The starting design was a 65-residue, three-helix minibinder set against a GPW/gp25 family protein from Enterobacteriaceae.

Target: MSFGISLAHDGRNADLLDDIDQAISIIVFTVPGERIYDPAYGCKLRNILDAPHYFLQQAIVSVVEAVEKYERRVDVLSVSIGVNSDVISGAQLAKGIIQVKLTYKLSASGLIISRLYQNDGVITKLAA

Starting design: SMLLMAVGRGLVVWEQLSESDRRTFMELYIKYDEKYRKRGYSIDDAMAKGILDAIDELLERKANQ

Predicted structure:
Amino acid sequence: MSFGISLAHDGRNADLLDDIDQAISIIVFTVPGERIYDPAYGCKLRNILDAPHYFLQQAIVSVVEAVEKYERRVDVLSVSIGVNSDVISGAQLAKGIIQVKLTYKLSASGLIISRLYQNDGVITKLAA
Amino acid sequence: SMLLMAVGRGLVVWEQLSESDRRTFMELYIKYDEKYRKRGYSIDDAMAKGILDAIDELLERKANQ
Repeated sequence: MSFGISLAHDGRNADLLDDIDQAISIIVFTVPGERIYDPAYGCKLRNILDAPHYFLQQAIVSVVEAVEKYERRVDVLSVSIGVNSDVISGAQLAKGIIQVKLTYKLSASGLIISRLYQNDGVITKLAA
Repeated sequence: SMLLMAVGRGLVVWEQLSESDRRTFMELYIKYDEKYRKRGYSIDDAMAKGILDAIDELLERKANQ
């Protein structure tokens, strides 16, 4: 049995948070969706003005489900998704940095952690 | 996930589209999303593939105008 487990201590907790950071980054950007059917789905798309909001909501649900399924050390509290476009040329019209802000509670300690995950692998620590 | 990446790219494209092109995008998206759902893809995967195919076809049409 390890005696090195510590809820908030710099050494082991820093390694734990780094491990969770990497796990969540991988999960958010690589885990495929598993939902098969939503009977109300088509009706919500008739209002073209709501399309970005609808797509964002679907992506958020996918992120929450994936994180909670595969990273069991956290309880997800909130997710928001943004895009930071960096268009260098016309040929890169659709290029963008996807930013996922995730706030979660560590299940074991109750600590509230907030992170910004980018699809380029950058993880930014945020104030809780 | 493929859905997160497709949505991200779609939002970048959407911001640059006219209202008319946004309507065309949605028509194409619905067509391709239905195609992939009928082929047995999950909701998330059909949506992602539908977004990406709609982008590709819309941009191809505009390049041929």

Nothing was measured in the lab: the structures and the effect of each replacement all came from prediction.

The binder's first helix lay along a hydrophobic stretch of the target. Just ahead of it, Ser1 made backbone hydrogen bonds with target Val28 and Phe29. Binder Leu4 sat among target Val28, Phe29, Ile81, Ile98 and Val100, while Val7, Leu11 and Trp14 followed the target helix from Ala59 back to Ala51. The other two helices gathered around target Phe55, using Met26, Tyr29, Met47 and Ile51. Near the start of the third helix, binder Ile43 and Asp44 held the segment around target Arg35.

## Trial 1: I43K

With I43K, in the binder's third helix, computed binding went down. Ile43 had shared a backbone hydrogen bond with target Arg35 and rested against Arg35, Ile36, Tyr37 and Asp38. The lysine reached only target Tyr41, and the neighboring binder Asp44 lost its salt bridge to Arg35. In this setting, letting go of that segment probably cost more than the tyrosine contact returned. The starting design remained the running best.

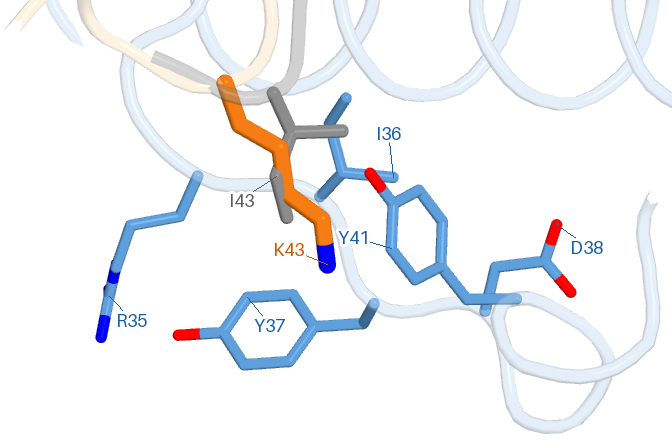
I43K beside target Arg35, Ile36, Tyr37, Asp38 and Tyr41, with the old side chain in gray, the new one in orange and the target's residues in blue. In every panel, a dashed line is a polar contact in that particular model; a bond that most other predictions lack is treated as absent in the text.

## Trial 2: G10F

Computed binding went up with G10F, in the first helix. Gly10 had made no lasting contact, whereas the phenylalanine lay against target Ala51, Pro52 and Phe55. Binder Met26 also picked up target Leu45. The likely gain was covering nonpolar surface that glycine had left open, and removing a glycine may have steadied the helix too. This design became the running best.

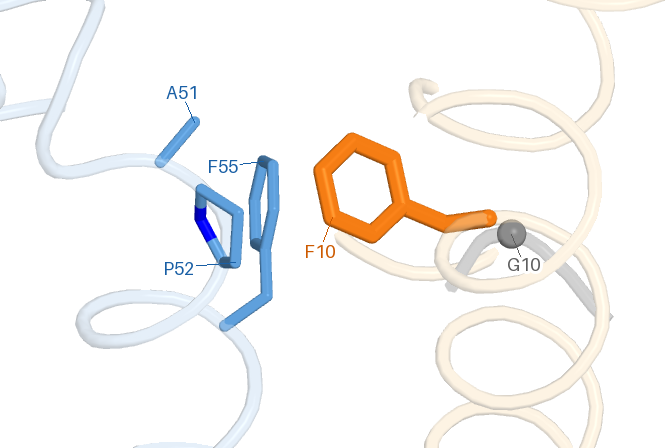
G10F with target Ala51, Pro52 and Phe55.

## Trial 3: R37I

R37I, in the second helix, left computed binding essentially unchanged. The arginine had leaned on target Tyr37 and hydrogen-bonded to the backbone of target Tyr41; isoleucine simply packed against Tyr41. Either those contacts were worth little or the new packing made up for them. The replacement was not kept.

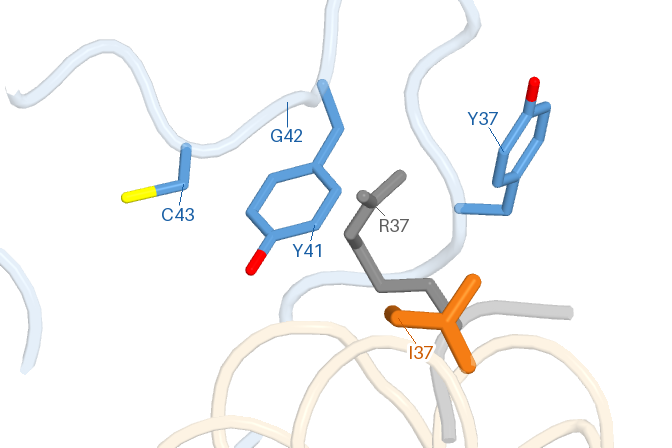
R37I with target Tyr37, Tyr41, Gly42 and Cys43.

## Trial 4: F10P

F10P sent computed binding sharply down. The variant could not be placed reliably on the target. Proline gave up the ring that had covered target Ala51, Pro52 and Phe55, and it lacks the amide hydrogen needed in the middle of a helix, so it probably distorted the first helix as well. Phe10 stayed.

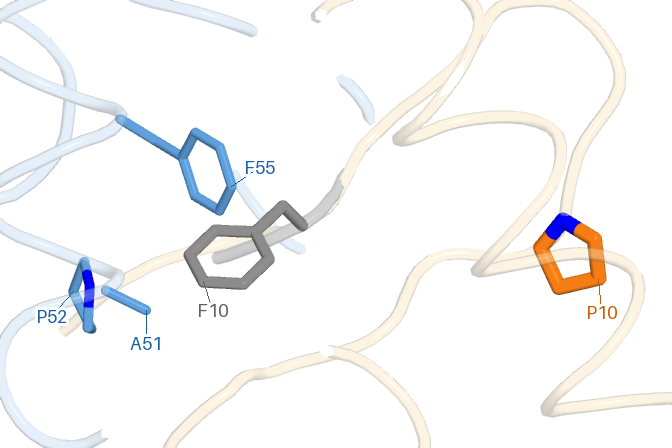
F10P laid onto the earlier design's pose, with target Ala51, Pro52 and Phe55.

## Trial 5: V12R+Y29R+D33S

Under V12R+Y29R+D33S, computed binding went down steeply, and no trustworthy pose emerged. In the running best, binder Val12 had only grazed target Ala94, Tyr29 had packed against target Cys43 and Phe55, and Asp33 had no regular partner. Putting a charge in place of an aromatic ring beside Phe55 is a plausible cause, but the three effects could not be separated. None was carried forward.

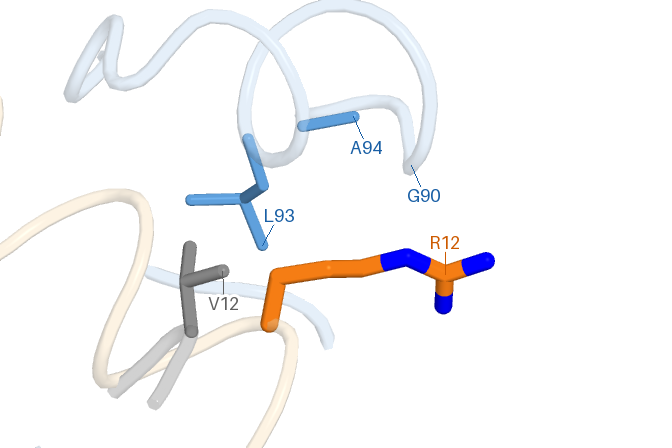
V12R with target Gly90, Leu93 and Ala94.

## Trial 6: F10M

Computed binding held about level with F10M. Methionine kept the contact with target Phe55 but not those with Ala51 and Pro52, while binder Val12 gained target Val83. This suggested that position 10 did not need an aromatic ring, and that a flexible nonpolar chain reaching Phe55 could serve. The running best kept its phenylalanine.

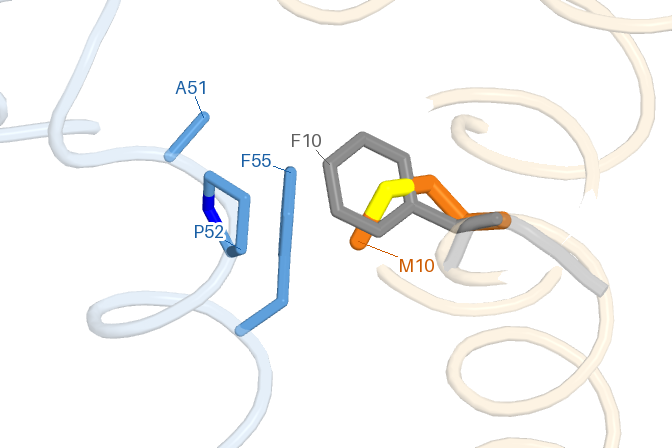
F10M with target Ala51, Pro52 and Phe55.

## Trial 7: I30Y+I43K+D44E

The combination I30Y+I43K+D44E moved computed binding up. In the second helix, Ile30 had scarcely reached target Cys43; tyrosine lay along target Lys44 and hydrogen-bonded to the backbone of Leu45. In the third, binder Lys43 left target Arg35 and Ile36, packing against Tyr41 and hydrogen-bonding to it through its own backbone. Binder Glu44 kept the aspartate's hydrogen bond to target Ser62 and exchanged the Arg35 salt bridge for packing on Pro32 and a hydrogen bond to the Gly33 backbone.

Elsewhere, binder Arg9 and Val12 gained target Ala94 and Val83, respectively, while Met26 lost target Leu45 and Arg37 lost target Tyr37. The new hydrogen bonds to the target's loops may explain the rise, though no single replacement could be credited. I43K had been unfavorable alone in the starting design, so it either depended on its new surroundings or was outweighed by its companions. All three entered the running best.

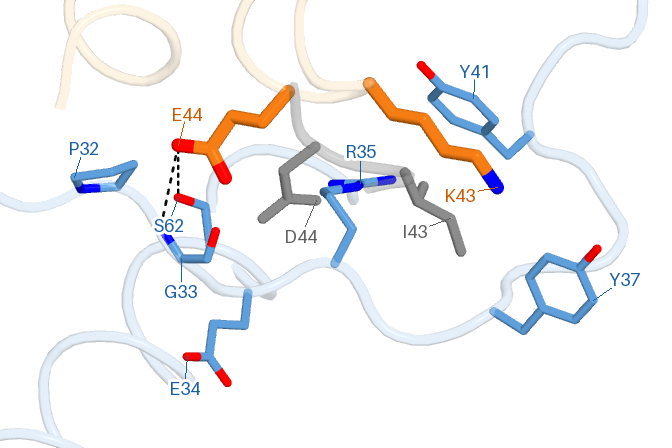
D44E and I43K with target Pro32, Gly33, Arg35, Tyr41 and Ser62.

## Trial 8: L4H+L11H+F25H

L4H+L11H+F25H took computed binding far down, leaving no dependable pose. Binder Leu4 had filled the pocket formed by target Val28, Phe29, Ile81, Ile98 and Val100, and Leu11 had covered target Pro52, Leu56 and Val83. Phe25, in the second helix, had just brushed target Phe55. Histidine's polar ring is costly to bury without hydrogen-bond partners, which makes the two leucine sites the likelier culprits, although neither was isolated here. The set was dropped.

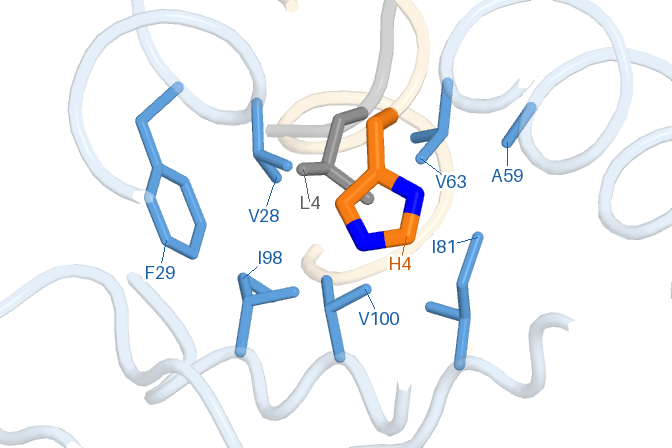
L4H laid onto the earlier design's pose, with target Val28, Phe29, Ile81, Ile98 and Val100.

## Trial 9: T24E+M26I+Y30E

Computed binding went down with T24E+M26I+Y30E, all in the second helix. Position 24 had no consistent target contact before or after. Isoleucine at 26 kept target Ile48 but lost Ala51, and glutamate at 30 only skimmed target Leu45, giving up the tyrosine's hydrogen bond and its packing on Lys44. Binder Lys43 also lost its hydrogen bond to target Tyr41, and Val7 and Leu11 slipped off target Leu56. The damage presumably came from position 26, position 30 or both, and the running best stood.

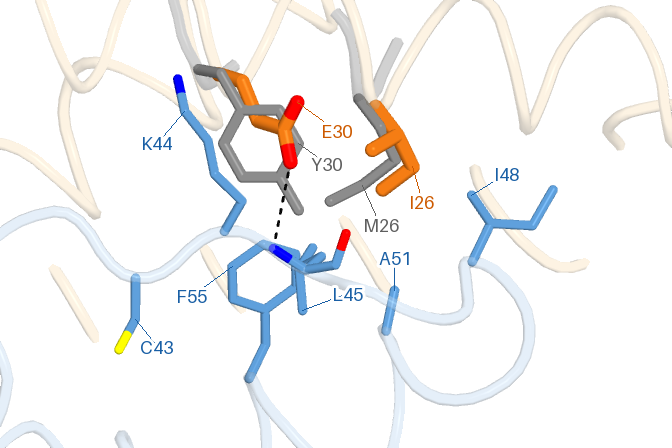
M26I and Y30E with target Lys44, Leu45, Ile48 and Ala51.

## Trial 10: S1Y+K43R+M47F

With S1Y+K43R+M47F, computed binding went down a long way. Tyrosine at the N terminus packed on target Phe29 but lost serine's backbone hydrogen bonds and its contact with Pro32. Binder Arg43 left target Tyr41 for a salt bridge with Asp38. Phe47, in the third helix, retained target Phe55 and Gln58 but not methionine's reach to Tyr41 and Tyr54.

Although binder Phe25 gained target Phe55, Leu3 lost target Gln58 and Leu4 lost target Ile98 and Val100. The start of the first helix seemed to have been unseated, and the new salt bridge did not compensate. All three replacements were discarded.

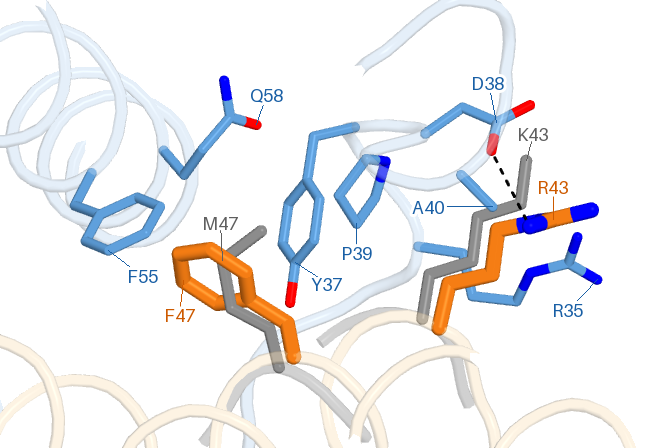
M47F and K43R with target Arg35, Asp38, Phe55 and Gln58.

## Trial 11: V7M

V7M, in the first helix, drove computed binding sharply down. Valine had fitted against target Phe55, Leu56 and Ala59; methionine kept the first two and lost Ala59. Binder Leu11 came away from target Pro52 and Leu56, and Arg9 from target Ala94. Since both side chains are nonpolar, shape was the probable issue, with the longer one propping the helix off the surface. Val7 was retained.

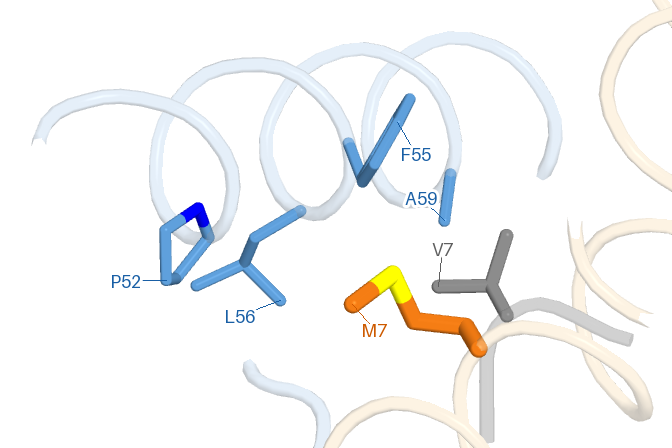
V7M with target Pro52, Phe55, Leu56 and Ala59.

## Trial 12: F10L+E19D+K43F

F10L+E19D+K43F brought computed binding down. Binder Leu10 touched only target Phe55, and Asp19, in the second helix, lost glutamate's faint contact with target Ile48. Phe43 spread across target Arg35, Asp38 and Tyr41 but lacked the hydrogen bond to Tyr41. Binder Met47 lost that tyrosine too, and Arg9 lost target Ala94, while Phe25 gained target Phe55. Methionine at 10 had tolerated a similarly reduced footprint, so the loosened hold on Tyr41 may have mattered more, though this trial could not settle it. Nothing was kept.

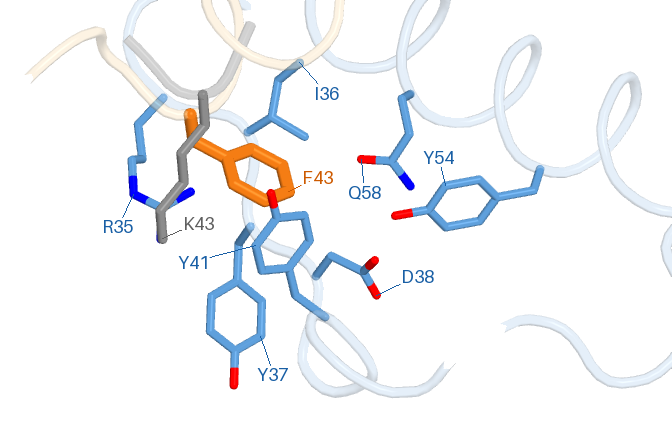
K43F with target Arg35, Asp38 and Tyr41.

## Trial 13: L11Q

Computed binding went down heavily with L11Q, and the prediction no longer settled on a convincing pose. Glutamine is close to leucine in size, but target Pro52, Leu56 and Val83, which had surrounded this first-helix position, offer an amide no side-chain partners. That pointed to a need for nonpolar chemistry here, consistent with the earlier set containing L11H. The leucine stayed.

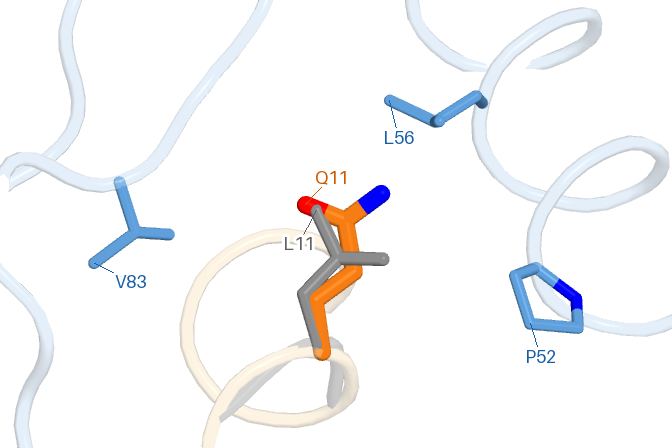
L11Q laid onto the earlier design's pose, with target Pro52, Leu56 and Val83.

## Trial 14: V7D

V7D pushed computed binding far down. No reliable pose remained to inspect, but aspartate would have placed a charge where valine had met target Phe55, Leu56 and Ala59. Stripping water from a carboxylate with no partner nearby is expensive. Together with V7M, this implied that position 7 had to be both compact and nonpolar, and the running best was unchanged.

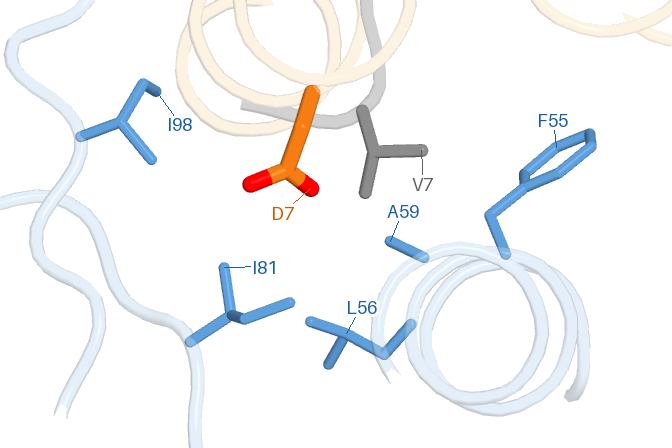
V7D laid onto the earlier design's pose, with target Phe55, Leu56 and Ala59.

## Trial 15: V7L+F10W+E19T

For V7L+F10W+E19T, computed binding went down by a wide margin. Binder Trp10 covered the same three target residues as phenylalanine, and Thr19 stayed at the fringe of target Ile48. Leu7, like methionine before it, held target Phe55 and Leu56 but missed Ala59. Binder Met5 lost target Ile98 and Asn119, and Arg9 lost target Ala94. Crowding at position 7 would fit, although the other two replacements may have contributed. The variant was set aside.

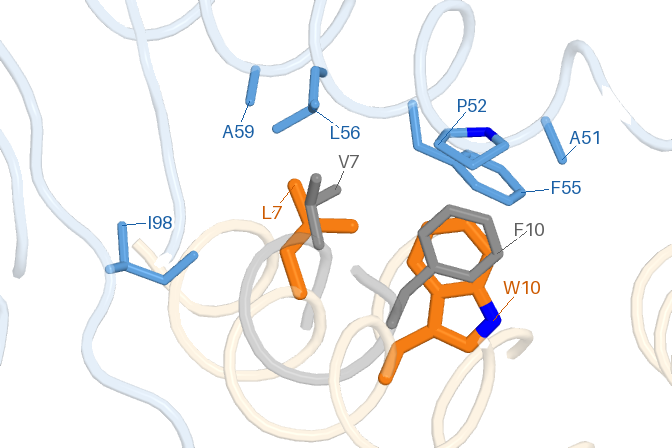
V7L and F10W with target Ala51, Pro52, Phe55, Leu56 and Ala59.

## Trial 16: E19K

On E19K alone, computed binding went down steeply. Glutamate had hardly touched target Ile48, and lysine had no stable contact at all. Farther off, binder Ser1 lost its backbone hydrogen bond with target Phe29, and Val7 and Leu11 lost target Leu56. The local contacts did not explain so large an effect. Glu19 stayed, and the result left open whether E19D and E19T had contributed to the earlier declines.

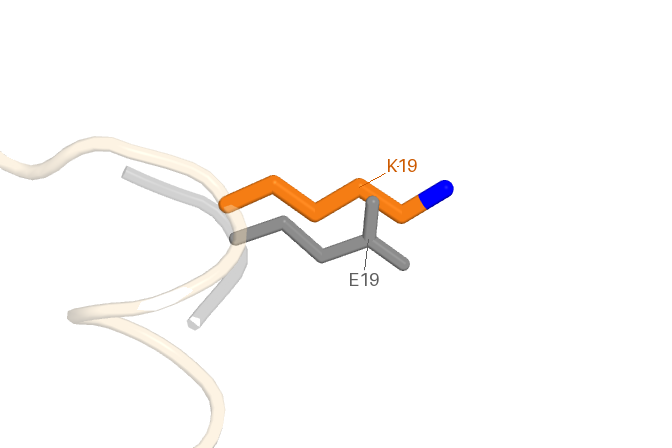
E19K, with no target residue close enough to be drawn.

## Trial 17: L11M

L11M made no real difference to computed binding. Methionine covered target Pro52, Leu56 and Val83 just as leucine had, although binder Val7, Arg9 and Val12 lost target Leu56, Ala94 and Val83, respectively. Set beside glutamine, it suggested that position 11 could accept another shape provided it stayed nonpolar. Leu11 remained in the running best.

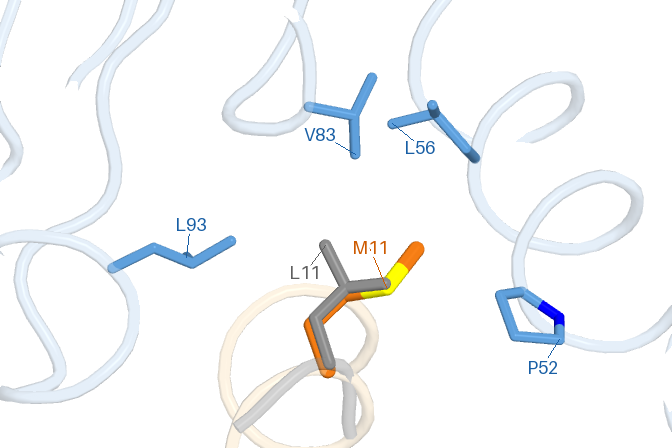
L11M with target Pro52, Leu56, Val83 and Leu93.

## Trial 18: Y30T

After Y30T, computed binding went down. Threonine packed against target Leu45 but made neither the hydrogen bond to its backbone nor the contact with Lys44. Binder Lys43 also lost its hydrogen bond to target Tyr41, as it had in the set containing Y30E. This single replacement showed that the tyrosine contributed to the prediction, probably by spanning the gap to the target loop and helping to hold Lys43 in place. Tyr30 was kept.

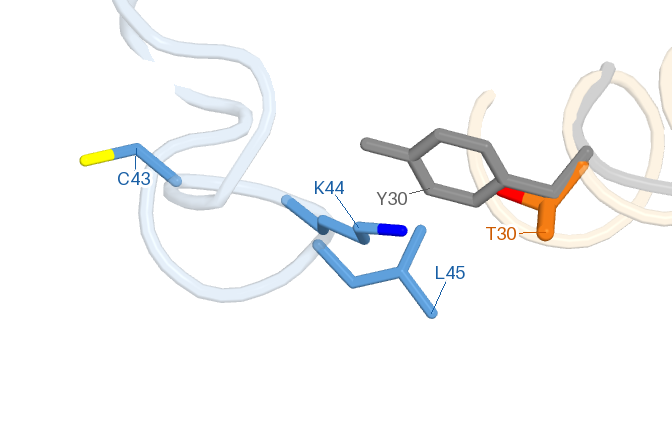
Y30T with target Cys43, Lys44 and Leu45.

## The overall best and what the target wants

The overall best was the design from trial 7, carrying G10F+I30Y+I43K+D44E. Its computed binding was far above that of the start, and its interface was predicted with confidence.

Final design: SMLLMAVGRFLVVWEQLSESDRRTFMELYYKYDEKYRKRGYSKEDAMAKGILDAIDELLERKANQ

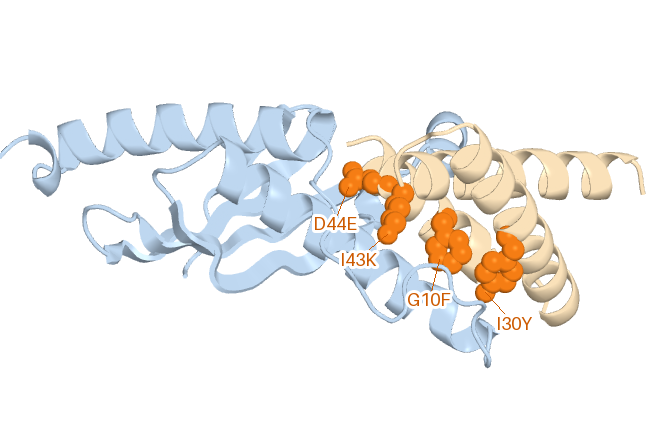
The whole final complex, with the target in pale blue, the binder in pale orange and the side chains that differ from the start as orange spheres.

The predictions favored a closely fitted, nonpolar face on the binder's first helix. That meant compact valine at 7 against target Phe55, Leu56 and Ala59, phenylalanine or methionine at 10 reaching Phe55, and leucine or methionine at 11 over Pro52, Leu56 and Val83. Binder Ser1, Leu4, Met26, Tyr29 and Met47 also carried the interface, but were changed only in groups, so the case for each was weaker.

Along the target's loops, the predictions favored tyrosine at binder position 30, bonded to the backbone of target Leu45. It was accompanied by Lys43 on target Tyr41 and Glu44 at target Gly33 and Ser62, a pair supported only in that combination. Position 37 accepted arginine or isoleucine.

They disfavored a longer or charged side chain at binder position 7, proline at 10, a polar side chain at 11, a short one at 30 and, for reasons the contacts left unclear, lysine at 19.